Edits to a minibinder against Helicobacter dihydroneopterin aldolase/epimerase

The binder covers a patch of a Helicobacter dihydroneopterin aldolase/epimerase domain-containing protein where one face of a helix displays small, mostly nonpolar residues. Around it lie loops, a strand, several tyrosines and a few charged side chains. All structures here are computer predictions, and the effects of edits are calculated from their interfaces rather than measured.

The target sequence is: MPQSYEIVLENLSTQVIIGTLPSERERAQRVRIEAYICYERDGEAFLDYAQVRESIITHLQQARYYLLEEACDGVVAMLCARFPLITKLTLTLKKPDIFQDCCVGIRKSYP

The 81-residue starting binder is: DEDEEVARRFVEALLEIVGDPESAFNILASIAEGLDVSPRRIEVFRTAVRNSRQPRLFLRLFFIYLLRAYRRLLRRRLRRQ

Modelled complex:
């Protein structure tokens, strides 16, 4: 039987252009990223968490999304395209700096 | 890389012919029926194309996904022969 593992990415932060406000289109803001990514190991194949981390950061920085929902859809699609071993994932993207009294974000799961 | 350039050119040509991203997606999805790919993964790309302000990006990602699925299928058939 294949062995199942889960990559745990927590407290990942990067600066990205995201949002609909004029200030958000002009200035990068901090986005916090959490991802829990299940994969099955079959033989020598494995899922490289360094490549996953880098792919998420690069994708978000290049895409310049407007909505967090759009960014979640995009990162999930990108991961599914690049990493066929993924069987299940949960992604959370947060904008920690827009409110003083809470941290808001959007979470998406695959499947 | 070569897959990304092929995908870019193919998606641009396809959109020029069909005129809208969802129609382009449906054509690619019909090709996927001959490949060993998960319907759930196809739906990830459909949702992204439908909801995105950058549908070309997701059409290219979907094309790359299908291209790699085709290579995997071809490799399996060659191994069995």

The binder lays its third and fourth helices across this patch. Its Val44, Phe45, Phe58, Leu61 and Tyr65 cover the target helix around Ala77 and Ala81, while its Arg41 reaches the backbone where that helix ends. Each mutant is made from, and compared with, the template, meaning the best design so far.

F10R is expected to leave affinity about the same. Position 10, in the binder's first helix, makes no lasting contact with the target as either phenylalanine or arginine, and the edit is not kept.

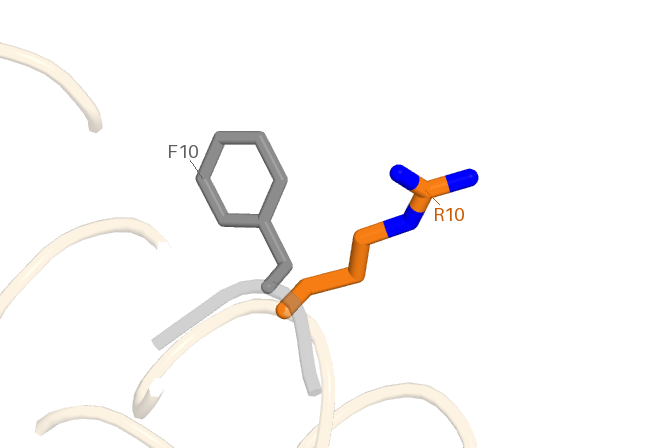
F10R is shown with the old side chain gray and the new one orange; target residues, blue in the close-ups, are too distant to be drawn here. The close-ups each come from a single predicted structure, whose polar contacts are dashed; the description keeps to bonds found in a majority of the models.

The R53L+R72K mutant is expected to be a much weaker binder. In the binder's loop, Leu53 still rests against target Tyr66, but the backbone hydrogen bond to target Glu70 is gone. Lys72, in the fourth helix, gives up the arginine's contact with target Pro84, and binder Arg41 also loses part of its hold. Either edit could be responsible.

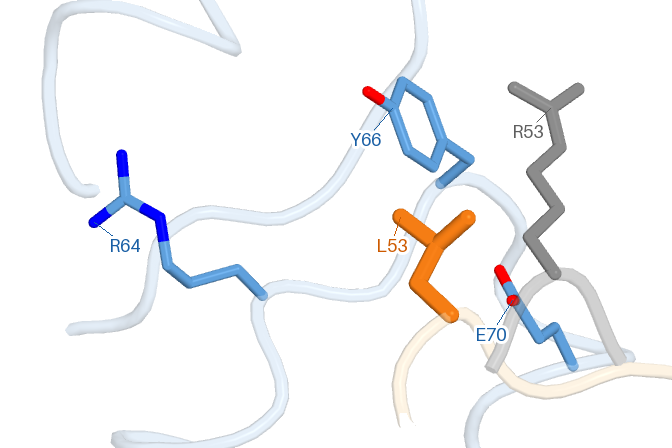
R53L is shown with target Arg64, Tyr66 and Glu70.

F58Y+Y65H is expected to reduce affinity sharply. In the template, binder Phe58 lies against target Tyr65, Gly74 and Ala77, and the binder's own Tyr65 covers target Ala81. The mutant cannot be placed reliably on the target, so it is only an inference that extra polarity suits this face poorly.

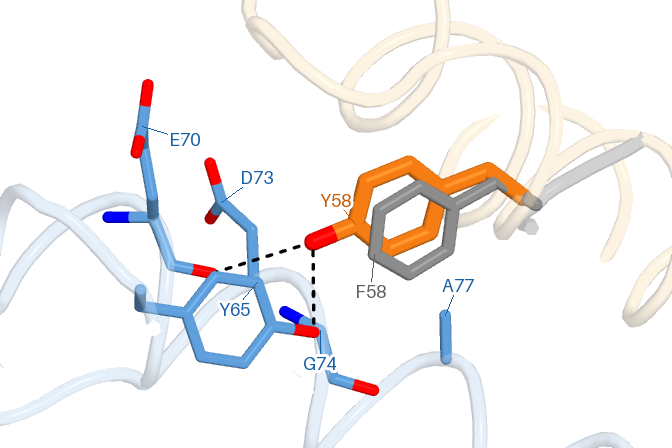
F58Y is shown with target Tyr65, Glu70, Asp73, Gly74 and Ala77.

With R40M+A48I, the design is expected to be a far weaker binder. Both sites are in the third helix. Met40 touches target Pro111 as the arginine did, while Ile48 presses on target Asp73 and Ala77, where alanine only grazed the latter. Binder Arg41 and Val44 lose contacts, perhaps because the added bulk shifts the helix, though the edits are not separated.

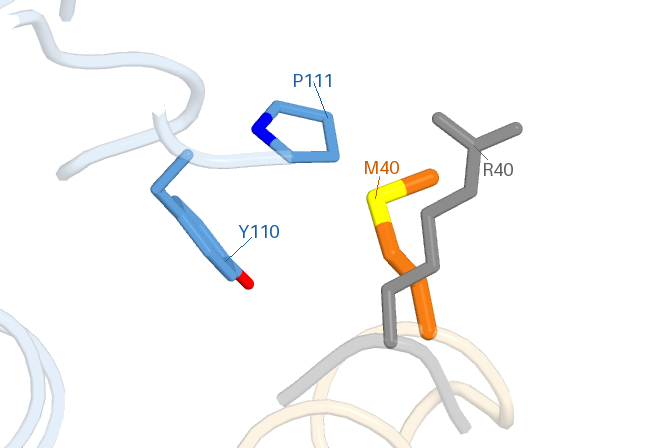
R40M is shown beside target Tyr110 and Pro111.

Q54F+F58Y is expected to reduce affinity. Gln54, in the binder's loop, hydrogen-bonds to the backbone of target Ala63, whereas phenylalanine has no polar group to offer and only brushes the surface. Tyr58 stays on target Gly74 and Ala77 and adds a hydrogen bond to target Tyr65, which is not enough to make the pair favorable.

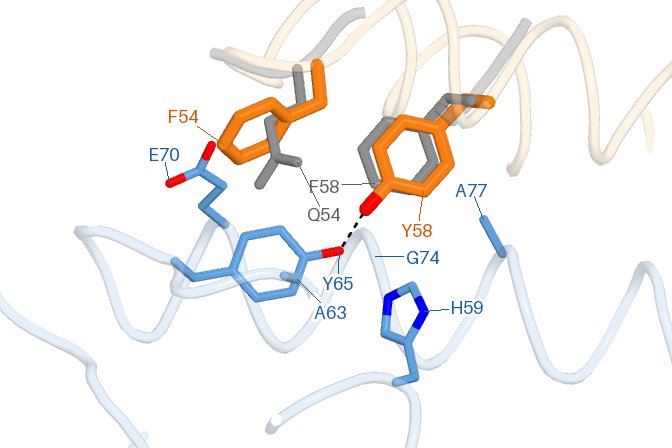
Q54F and F58Y are shown with target residues including Ala63, Tyr65, Gly74 and Ala77.

The R41V+Q54V mutant is expected to be a much weaker binder. In the template, binder Arg41 hydrogen-bonds to target Tyr110 and to the backbone of target Cys80, Phe83, Pro84 and Ile86. Arginine suits the end of a helix, where carbonyl oxygens lack partners. A valine side chain can replace neither these bonds nor that of binder Gln54, which may be why no dependable binding arrangement emerges.

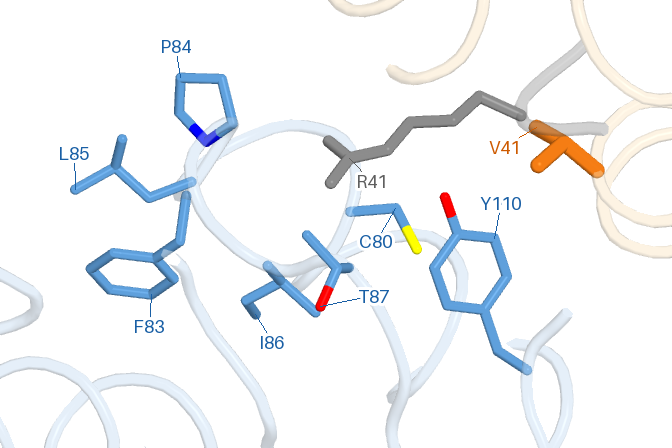
R41V is shown with target residues including Cys80, Phe83, Pro84, Ile86 and Tyr110.

R41Y+R72Q is expected to reduce affinity greatly. Both original arginines touch target Pro84, and without them the binder's position is uncertain. Tyrosine is large, but its hydroxyl probably cannot serve a cluster of backbone oxygens as a guanidinium group does.

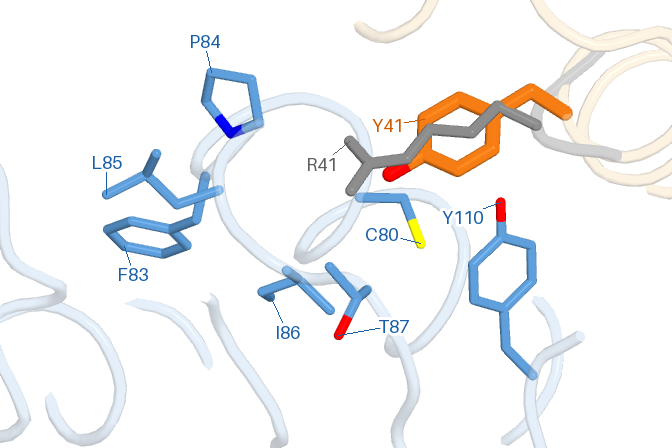
R41Y is shown near target Cys80, Tyr110 and the stretch from Phe83 to Thr87.

R40S+Y65L is expected to enhance affinity, and this mutant becomes the template. Ser40 trades the arginine's contact with target Pro111 for a hydrogen bond to target Tyr110. Leu65 covers target Ala81 as tyrosine did, a compact nonpolar partner for a methyl group. Binder Arg68 gains a hydrogen bond to the backbone of target Arg82, although binder Arg41 sheds some contacts. This comparison alone cannot assign the gain to either edit.

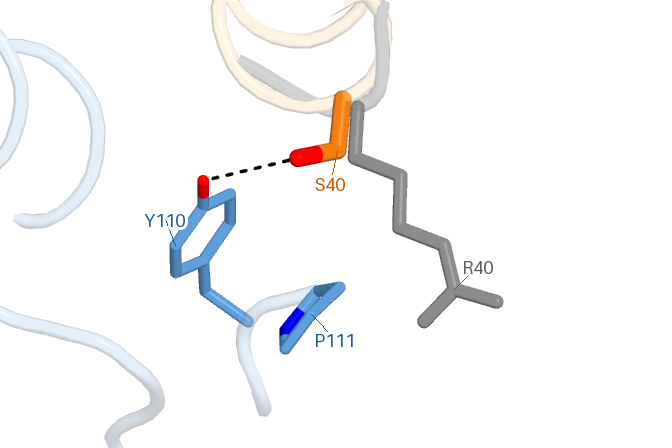
R40S is shown with target Tyr110 and Pro111.

S40A is expected to make little difference to affinity, so Ser40 stays. Alanine leans on target Tyr110 instead of hydrogen-bonding to it, which suggests that this bond is worth little.

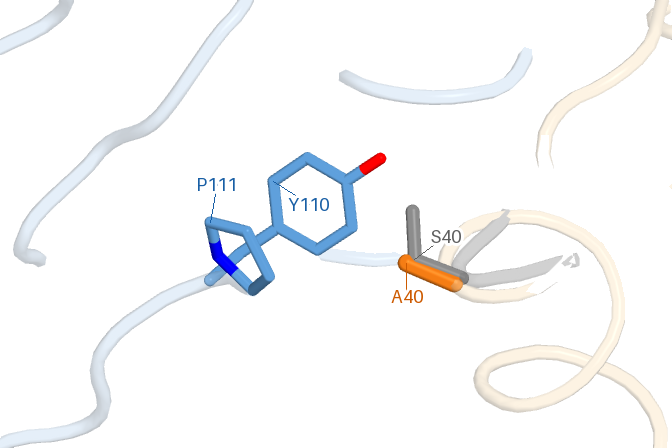
S40A is shown next to target Tyr110 and Pro111.

The F45K+F58Y mutant is expected to be a far weaker binder. The template's two phenylalanines meet over target Ala77, with Phe45 also reaching target Ala81 and Phe58 target Gly74. The mutant has no trustworthy docked structure, but burying a lysine's charge on such a surface is a likely cost.

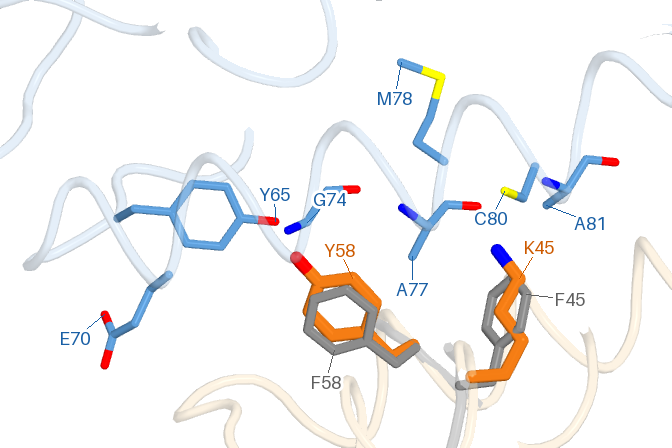
F45K+F58Y is laid onto the earlier design's pose, with target residues including Gly74, Ala77 and Ala81.

L61V+L65E is expected to reduce affinity severely. These fourth-helix leucines both touch target Ala81, and Leu61 also meets target Met78. Where the mutant would sit is unclear. Presumably valine falls short, glutamate is costly to bury, or both.

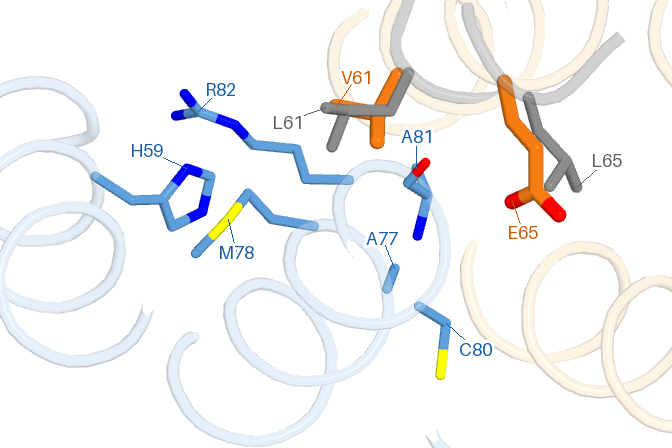
L61V and L65E are shown with target residues including Met78, Ala81 and Arg82.

With R53Q, the design is expected to be a weaker binder. In this template, binder Arg53 lies along target Tyr66 and Glu70 and forms a salt bridge with the latter. The shorter, neutral glutamine hardly reaches either. New contacts elsewhere, including a hydrogen bond from binder Ser52 to target Glu70, apparently do not compensate.

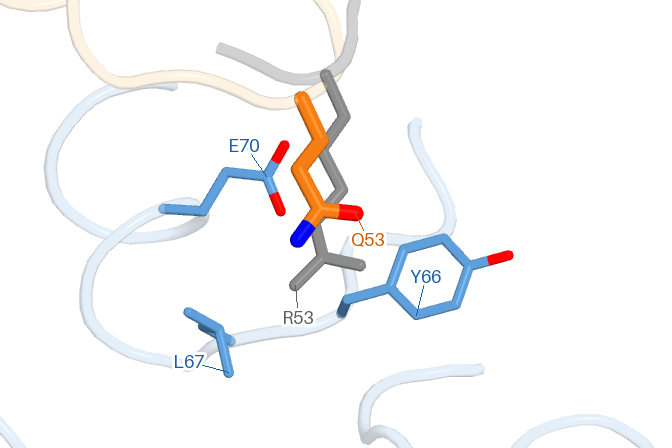
R53Q is shown with target Tyr66, Leu67 and Glu70.

F58W is expected to reduce affinity by a wide margin. Binder Phe58 sits directly against the target helix at Gly74 and Ala77, and the tryptophan mutant finds no convincing fit. The simplest reading is that there is no room for a larger ring system.

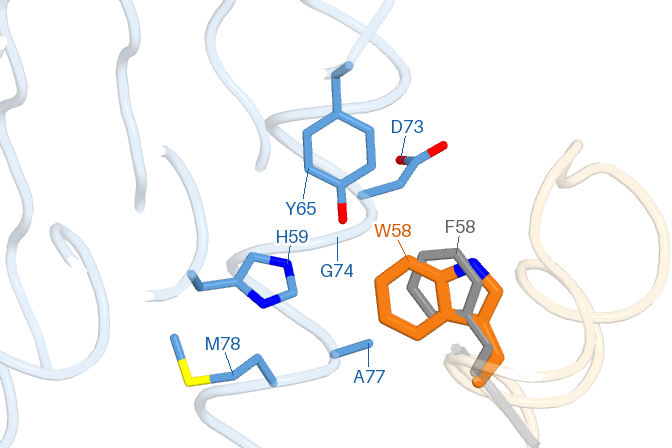
F58W is shown with target residues including Tyr65, Gly74, Ala77 and Met78.

The E4D+N26R mutant is expected to be a stronger binder, and both edits pass into the template. Asp4, in the first helix, keeps the salt bridge that glutamate made with target Arg82. Position 26, in the second helix, has no persistent target contact before or after. The contacts do not explain the gain.

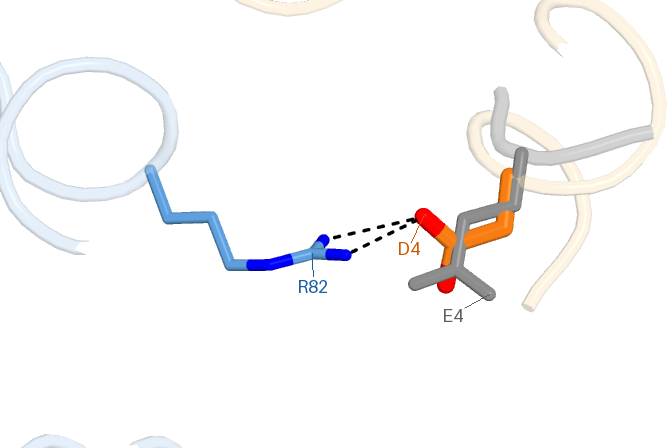
E4D is shown with target Arg82.

R41M+R72K is expected to reduce affinity steeply. Met41 lies against target Cys80 and Tyr110 but cannot make the arginine's hydrogen bonds to the target backbone. Lys72 loses only a glancing contact with target Pro84, so the missing bonds are the likelier cause, although neither edit is tested alone.

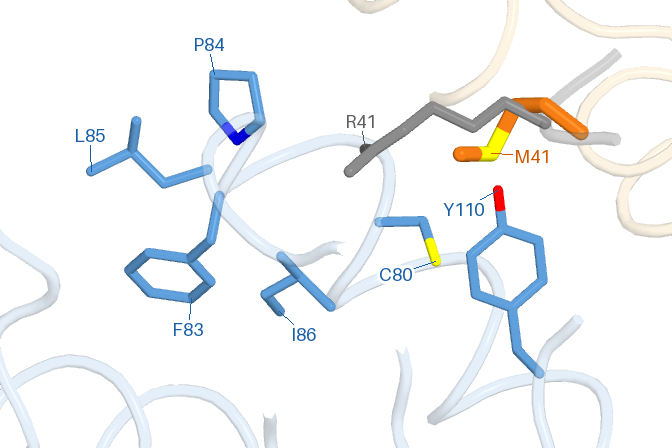
R41M is shown with target residues including Cys80, Pro84, Ile86 and Tyr110.

The L65H mutant is expected to be a weaker binder. Histidine keeps the leucine's contact with target Ala81 and even adds a hydrogen bond to the backbone of target Cys80. Stripping water from the polar ring may cost more than that bond returns.

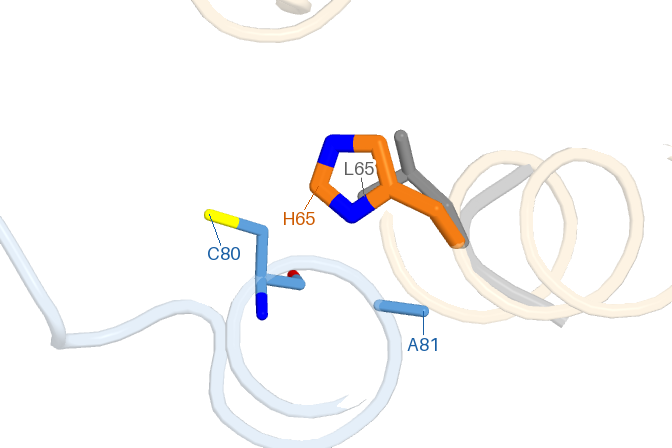
L65H is shown beside target Cys80 and Ala81.

S40R is expected to leave affinity essentially unchanged, and the template keeps serine. The restored arginine leaves target Tyr110 and returns to target Pro111. Since serine, alanine and arginine fare alike here, the earlier gain from R40S+Y65L probably comes from Leu65.

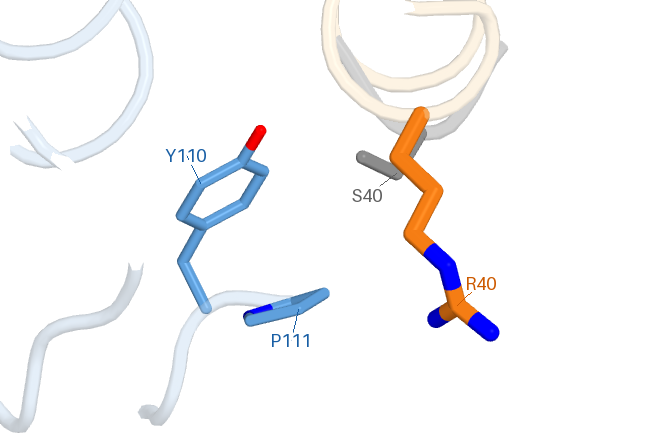
S40R is shown with target Tyr110 and Pro111.

F58A is expected to enhance affinity, and it is carried forward. Alanine gives up the ring's contacts with target Gly74 and Ala77 and makes no stable ones of its own. Elsewhere, binder Val44 gains target Val76, and binder Ser52 and the Arg53 backbone hydrogen-bond to target Glu70, while the Arg53 salt bridge is lost. Removing the ring may let the neighboring parts settle, which would fit the poor showing of tryptophan and of every mutant with tyrosine here.

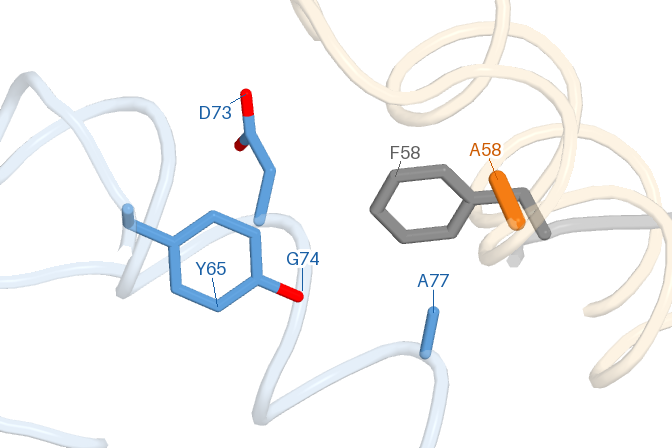
F58A is shown with target Tyr65, Asp73, Gly74 and Ala77.

The best design overall carries E4D+N26R+R40S+F58A+Y65L. It is expected to be a much stronger binder than the starting design, and its interface is predicted with confidence.

Its sequence is: DEDDEVARRFVEALLEIVGDPESAFRILASIAEGLDVSPSRIEVFRTAVRNSRQPRLALRLFFILLLRAYRRLLRRRLRRQ

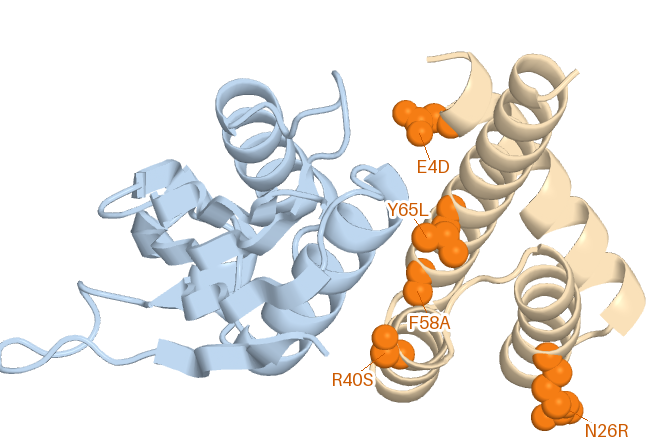
The whole final complex is shown with the target pale blue, the binder pale orange and the side chains that differ from the start as orange spheres.

For this target, the predictions favor a nonpolar center over target Ala77, Met78 and Ala81, supplied by binder Val44, Phe45, Leu61 and Leu65. Leucine does better than histidine at binder position 65, and the paired edits that put a charge at 45 or 65 fare very poorly. More bulk is no sure advantage: binder position 58 does best as alanine and worse with rings larger than phenylalanine, and isoleucine at 48 is suspect, though seen only alongside another edit.

Around that center, the predictions favor polar groups that reach specific partners. Binder Arg41 bonds to the target backbone at Cys80, Pro84 and Ile86, and every mutant lacking it, each with a second edit, is expected to be a far weaker binder. Arginine is also preferred at binder position 53, against target Tyr66, although its salt bridge appears dispensable when the loop holds target Glu70 in other ways. The favored rim also keeps binder Gln54 on the backbone of target Ala63, binder Arg72 on target Pro84, and an acidic side chain at binder position 4 facing target Arg82. Binder position 40 tolerates serine, alanine or arginine.